A nanobody against an ArsR/SmtB transcription factor

Our target is an ArsR/SmtB family transcription factor from Gemmatimonas sp., or possibly one domain of it.

Here is its sequence: MPCDTPAITPSGTRSPADLVFAALGDATRRALIAQLTDQREVRVTDLAARFDMTRPAISQQLRVLREAGLVQETRRGRERLHRLHPAGFQLLSAWLHRYDHF

The binder is a 118-residue nanobody, and it starts as: EVQLVESGGGLVQPGGSLRLSCTASGMISSILWMGWYRQAPGNQRELAATINGDGNTLYADSVKGRFTISRDKNTVYLQMNSLKPEDTAVYYCHLHARLDDDITNNYWGQGTQVTVSS

This is the structural model for those sequences.
């Protein structure tokens, strides 16, 4: 083990889990996840109404969740439908399991 | 239309090795991450290994040190060494990708059986 370790500089800091952590760091996005399920698709208009937010505001939040692999979008005509998706949650789980044997 | 073409897999004895590959084709703007999830009989699908667009990796603890994921453009490889019967599962290639500014989706392969048995 070297005695003179240089200061840690987080170059190339993007872990596969980084997008998930960023997405879950916001209370509105966590509340959005609570309104979704993996069993059925939910319309953006319904989410906007539940949160008393505009459609562009909800769509922006959903984009962050999609980028993190936590939700999946399906388009049917002009509707954009969303449901939970396991990929991002499984990433988070794998990351956490590194630290769960204390 | 995004498609995943998987290859590799099969039957191998404990301690053996296999190499999986998966190639993504279609109109993809960027790969956010790509890798393998696996599902043993009676279990939920779980992450085995993934690599993001920057080359950073994440492994399940159960495969760390034995499996190595690597990527060359739109193809990802999983080198599986020191295989154990507990590694027996269907291995699904997974792609999380941005297709354009408005579209980011998840895609799954058909699955490749890996069986580790004496």
């Amino acid at each position: 083990m070297p005695c003179d370790t240089p200061a840690i500089t987080p170059s190339g800091t993007r872990s596969p889990a980084d997008l998930v952590f960023a997405a879950l760091g916001d209370a509105t996005r966590r509340a959005l996840i609570a309104q979704l399920t993996d069993q059925r698709e939910v319309r953006v208009t319904d989410l906007a109404a539940r949160f008393d937010m505009t459609r562009p505001a909800i769509s922006q939040q959903l984009r962050v969740l999609r980028e993190a692999g936590l939700v999946q979008e399906t388009r049917r005509g002009r509707e954009r439908l969303h449901r939970l998706h396991p990929a991002g949650f499984q990433l988070l789980s794998a990351w956490l399991h590194r630290y769960d044997h204390f | 239309e995004v498609q995943l073409v998987e290859s590799g897999g099969g039957l191998v004895q404990p301690g053996g090795s296999l190499r999986l590959s998966c190639t993504a084709s279609g109109m993809i703007s960027s790969i956010l991450w790509m890798g393998w999830y696996r599902q043993a009989p009676g279990n939920q699908r779980e992450l085995a290994a993934t690599i993001n667009g920057d080359g950073n990796t994440l492994y399940a603890d159960s495969v760390k040190g034995r499996f190595t994921i690597s990527r060359d453009k739109n193809t990802v490889y999983l080198q599986m060494n020191s295989l154990k019967p507990e590694d027996t599962a269907v291995y699904y290639c997974h792609l999380h990708a941005r297709l354009d500014d408005d579209i980011t989706n998840n895609y799954w392969g058909q699955g490749t059986q890996v069986t580790v048995s004496s």

The site is largely helical. It takes in the target's R14 to L19, the helix end and turn from R63 to G69, neighbouring strands, and the stretch from H85 into the following helix. At the start, CDR1 sits by target E67 to G69, CDR2 by R14 and P16, and CDR3 reaches from R63 to H85, while the framework covers A87 to A94.

Numbering runs sequentially along each chain, without an antibody scheme. All the structures and effects we will see come from computation, and none from experiment. Each round makes substitutions in the running best and is compared with it.

Round 1. We begin with N52->D in CDR2, and computed binding goes down sharply. The asparagine hydrogen-bonds to the backbone of target R14 and rests on P16, whereas the variant has no reliable pose. Aspartate cannot donate a hydrogen bond as an amide can, which may matter in this particular design.

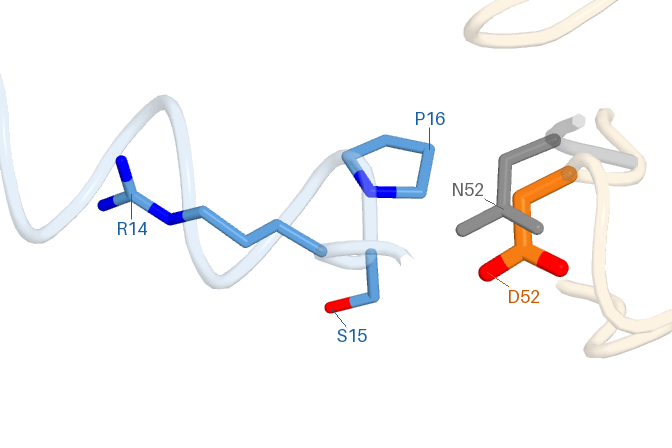
N52->D beside target R14, S15 and P16, with the old side chain in gray, the new one in orange and the target's residues in blue. The close-ups each come from a single predicted structure, whose polar contacts are dashed; only those that persist from model to model count as bonds in the text.

Round 2. Next comes N105->V in CDR3, and the modelled interaction gets stronger. The asparagine only grazes target Q72 and E73, and valine makes no lasting contact, so the benefit is probably indirect, perhaps through loop shape. Binder W33 gains packing on target L19, and binder T50 on target L91, although binder N106 loses its hydrogen bond to target H85. V105 joins the running best.

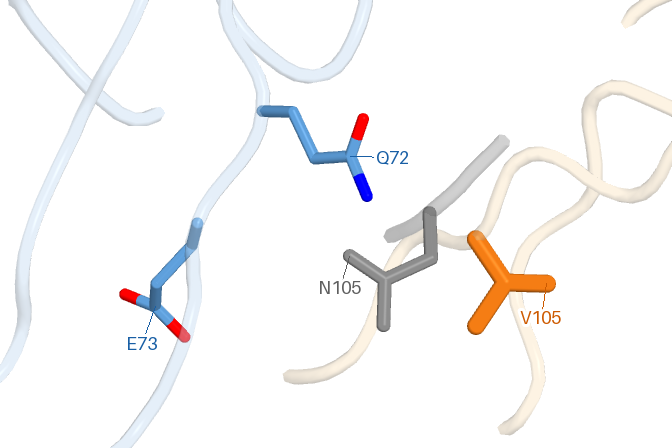
N105->V with target Q72 and E73.

Round 3. H96->F/N106->Y, both in CDR3, is predicted to destabilize the complex severely. Binder H96 hydrogen-bonds to the backbone of target R66 and E67, and binder N106 lies against target H85. With the two aromatic rings, no dependable pose emerges. Phenylalanine cannot make those bonds, but either substitution could be responsible.

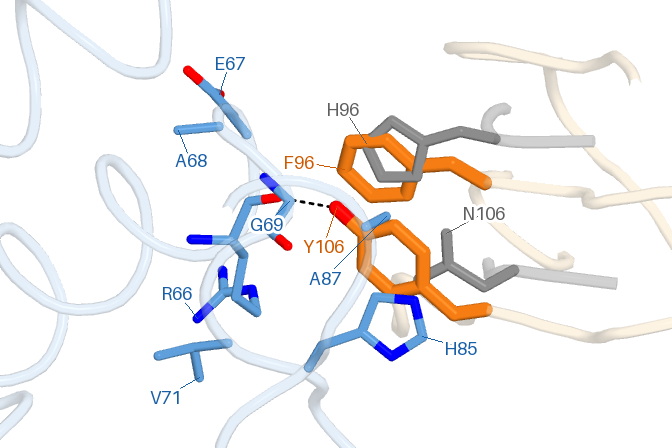
H96->F/N106->Y near target R66 to G69, H85 and A87.

Round 4. With H96->L/N106->T, computed binding again falls a long way, and the pose is uncertain. These side chains are smaller, so aromatic bulk is unlikely to be the whole story. What both pairs remove is a polar group facing the target's backbone at R66 and E67, though both also alter binder position 106.

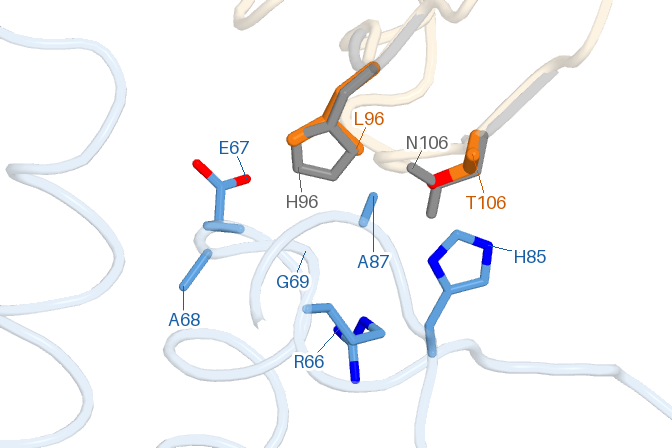
H96->L/N106->T laid onto the earlier design's pose, with target R66 to G69, H85 and A87.

Round 5. R98->Q/D101->N removes two CDR3 charges, and the modelled interaction gets weaker. Binder R98 forms a salt bridge with target E67, while glutamine hardly reaches it. Binder position 101 keeps its backbone hydrogen bond to target R63. The lost bridge is the likelier cause, even though the arginine also sits near the like charge of target R63.

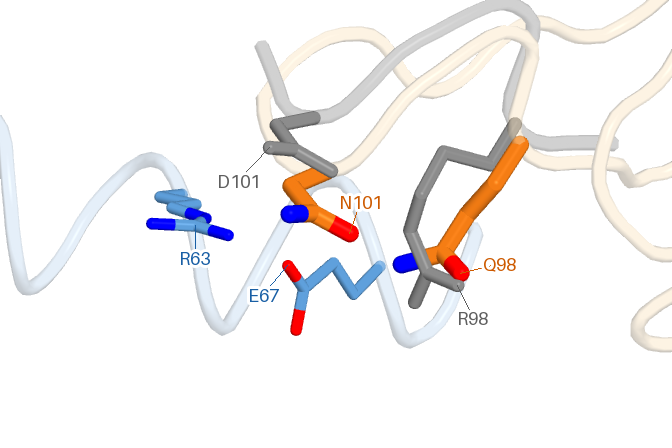
R98->Q/D101->N with target R63 and E67.

Round 6. In CDR1, L32->K makes the modelled interaction much weaker. Leucine packs against target E67, and we might expect lysine to pair with that acid. Instead it only brushes E67 and L19, and binder W33 loses contact with target L19, A87 and G88. A charge that finds no partner may be costly here.

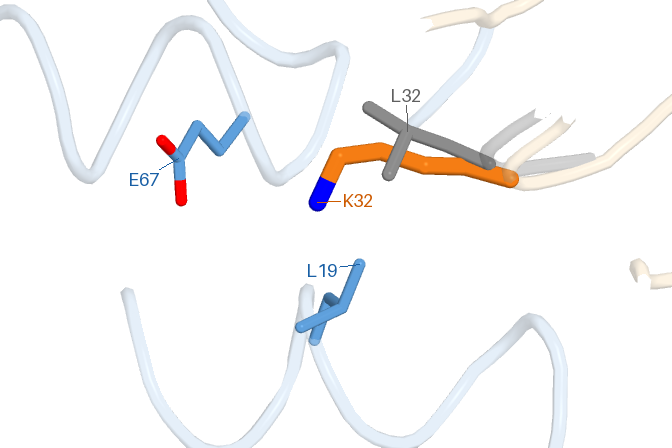
L32->K with target L19 and E67.

Round 7. Now we take H96->I alone, and it is predicted to destabilize the complex greatly. No trustworthy pose remains, so a change at this position is enough without touching binder position 106. Backbone carbonyls at a helix end are often free to accept hydrogen bonds, and a hydrocarbon side chain probably leaves those of target R66 and E67 unsatisfied.

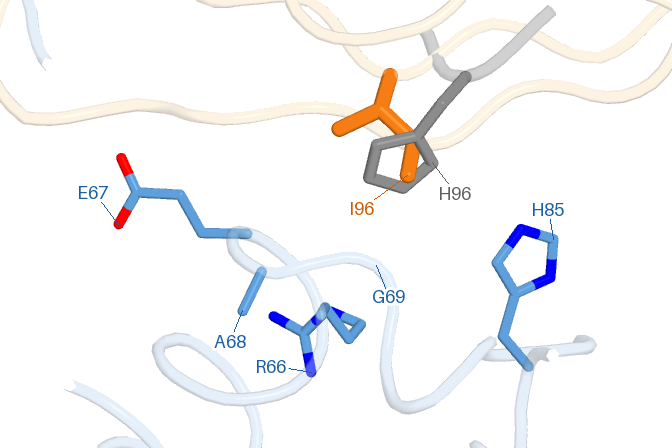
H96->I beside target R66 to G69 and H85.

Round 8. For L32->I/N106->P, computed binding goes up. Isoleucine touches target L19 and E67 only lightly, while proline keeps the contact with target H85 and adds Q72. Proline may also stiffen CDR3, but we cannot divide the credit. Binder W33 loses the same contacts as in round 6, so that loss alone hardly explains the lysine result. We carry both substitutions forward.

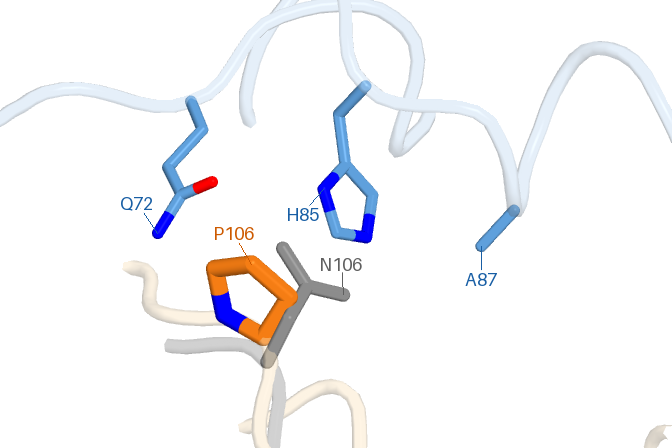
N106->P with target Q72, H85 and A87.

Round 9. W33->Y/H96->N is predicted to stabilize the complex. Like the tryptophan, tyrosine packs on target A68 and L91, and it trades contact with G69 for a hydrogen bond to the A68 backbone. Asparagine also lets go of target G69 but preserves histidine's bonds to the R66 and E67 backbone. Binder D102 and T104 now engage target R66 too. The pair plausibly suits the exposed backbone of this helix end, and both enter the running best.

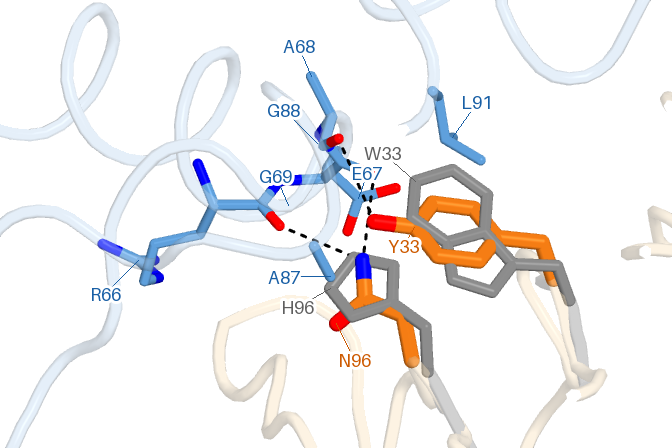
W33->Y/H96->N with target R66 to G69, A87, G88 and L91.

Round 10. After T50->F in CDR2, computed binding drops steeply. Phenylalanine touches the same target residues as threonine, P16 and L91, but its neighbours suffer. Binder Y33 loses its hydrogen bond to target A68 and its packing on L91, and binder N52 leaves target P16. The ring seems too large for the space.

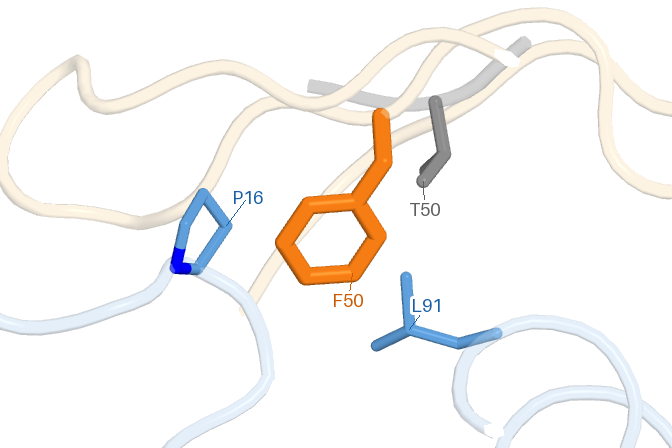
T50->F with target P16 and L91.

Round 11. D102->Y/P106->Y in CDR3 leaves the modelled interaction far weaker, with no convincing pose. Binder D102 forms salt bridges with target R75 and R80 and uses its backbone to bond to R66, while binder P106 lies on target Q72 and H85. Lost charge, added bulk and a freer loop could each contribute.

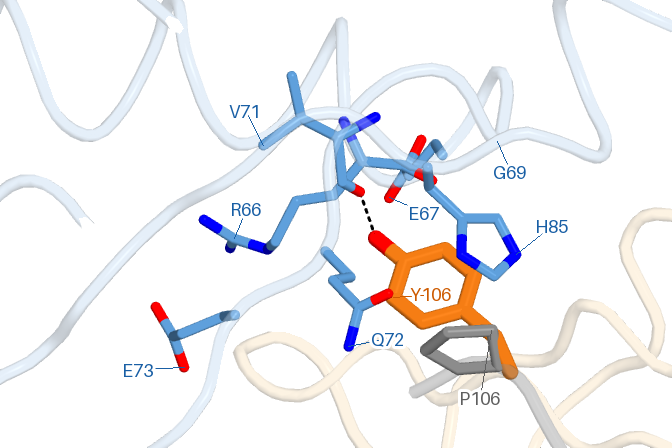
P106->Y with target R66, E67, G69, V71 to E73 and H85.

Round 12. At the same positions, D102->T/P106->V is predicted to destabilize the complex. Valine retains proline's contacts, but threonine gives up the salt bridges and only skims target R66. Binder Y33 also shifts from its bond with target A68 toward P16 and L19. The contacts point toward position 102, without clearing the valine.

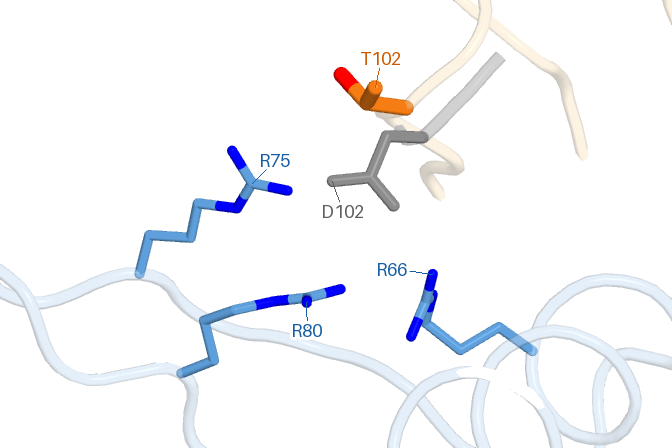
D102->T with target R66, R75 and R80.

Round 13. With S30->R/N52->D, computed binding holds about level, and the running best stays. Neither residue at CDR1 position 30 has a steady target contact, and aspartate rests on target P16 as asparagine does. Compare round 1: by now binder N52 has no hydrogen bond to target R14 to lose, which may explain the tolerance, though the arginine could be compensating. Binder D102 loses its salt bridges here, so they are not indispensable.

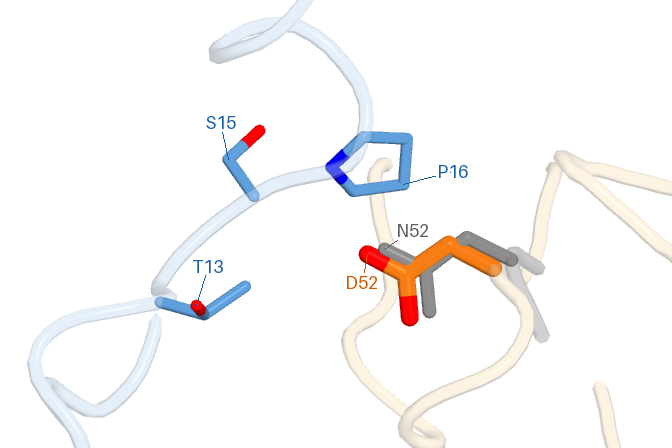
N52->D with target T13, S15 and P16.

Round 14. I103->V in CDR3 leaves the modelled interaction essentially unchanged. Both side chains make only glancing contact with target R75, so trimming one carbon probably alters little at this edge of the interface. We keep isoleucine.

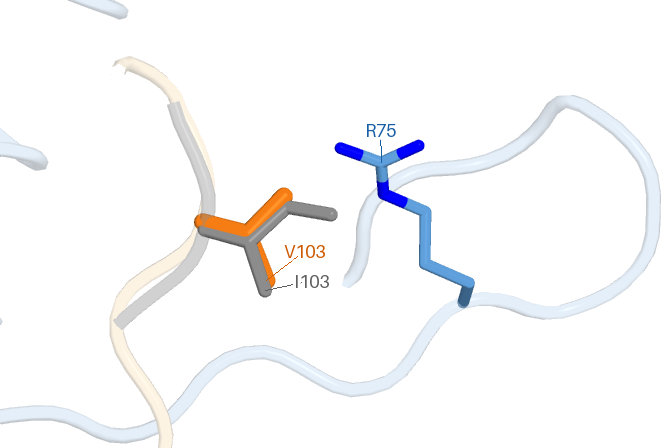
I103->V beside target R75.

Round 15. On making N52->R/D101->N, we see computed binding go down. Arginine looks productive, keeping the packing on target P16, adding L19 and hydrogen-bonding to the backbone of R14 and S15. But binder position 101 loses its faint contact with target R63, and binder D102 loses its links to target R66, R75 and R80. The gain in CDR2 may be outweighed by the loss in CDR3.

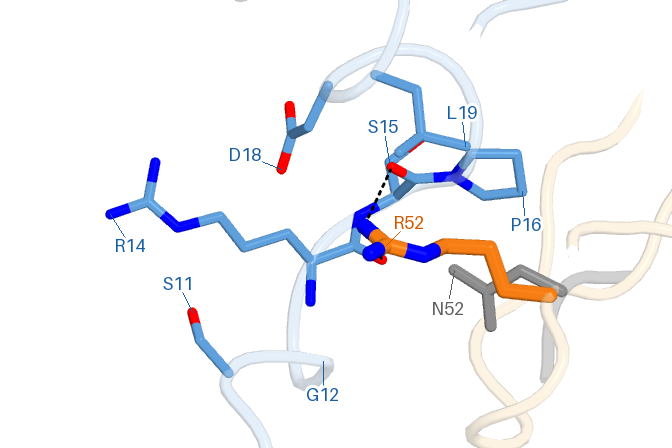
N52->R with target S11, G12, R14 to P16, D18 and L19.

Round 16. I32->R in CDR1 is predicted to destabilize the complex badly. Isoleucine packs against target E67 in the running best, and the arginine variant finds no credible pose. Together with the lysine result, this suggests that a long, positive side chain fits poorly here despite the nearby acid.

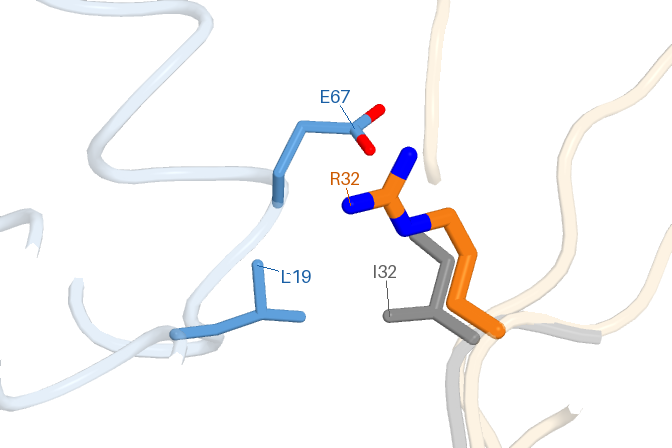
I32->R laid onto the earlier design's pose, with target L19 and E67.

Round 17. With N52->D/P106->N, the modelled interaction gets weaker. Aspartate is only loosely in touch with target S15 and P16, and asparagine keeps target H85 but loses Q72. Binder N96 loses its bond to target R66, and binder D102 its salt bridges. Removing proline may loosen CDR3, but the aspartate could share the blame.

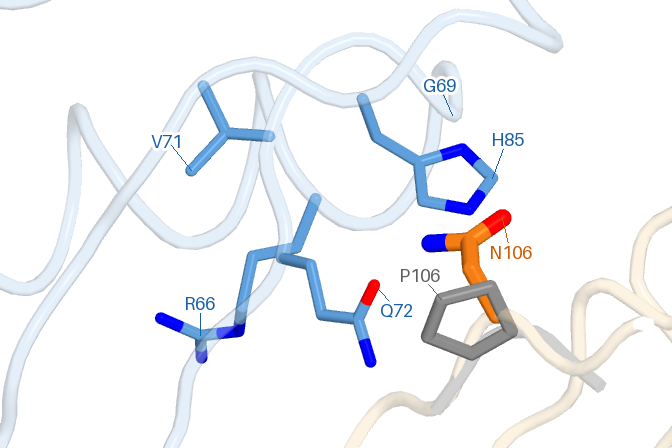
P106->N with target R66, G69, V71, Q72 and H85.

The best design overall is the one from round 9, carrying L32->I/W33->Y/H96->N/N105->V/N106->P. Its modelled interface is confident, and its computed binding is far stronger than at the start.

Its sequence is: EVQLVESGGGLVQPGGSLRLSCTASGMISSIIYMGWYRQAPGNQRELAATINGDGNTLYADSVKGRFTISRDKNTVYLQMNSLKPEDTAVYYCHLNARLDDDITVPYWGQGTQVTVSS

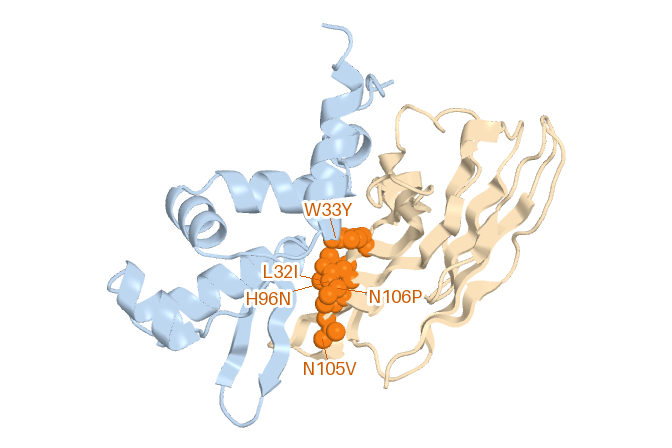
The whole final complex, with the target in pale blue, the binder in pale orange and side chains that differ from the start as orange spheres.

So what does this target want? Above all, the predictions favor hydrogen-bond donors facing its backbone from R66 to A68, supplied here by binder N96 and Y33. They favor an uncharged aliphatic residue at binder position 32 against target E67, with binder R98 providing the salt bridge, and a small one at binder position 50 against target P16 and L91. Valine is favored at binder position 105, apparently indirectly. The cases for proline at 106, on target Q72 and H85, and aspartate at 102, by target R75 and R80, rest on paired substitutions. Framework Y37, L47 and W108 complete the interface over target H85 to A94, but are never varied.

The predictions argue against hydrophobic side chains at binder position 96, positive ones at 32 and a large ring at 50, and less firmly against tyrosine at 106. Binder position 52 appears to depend on its context, while 103 tolerates a small trim.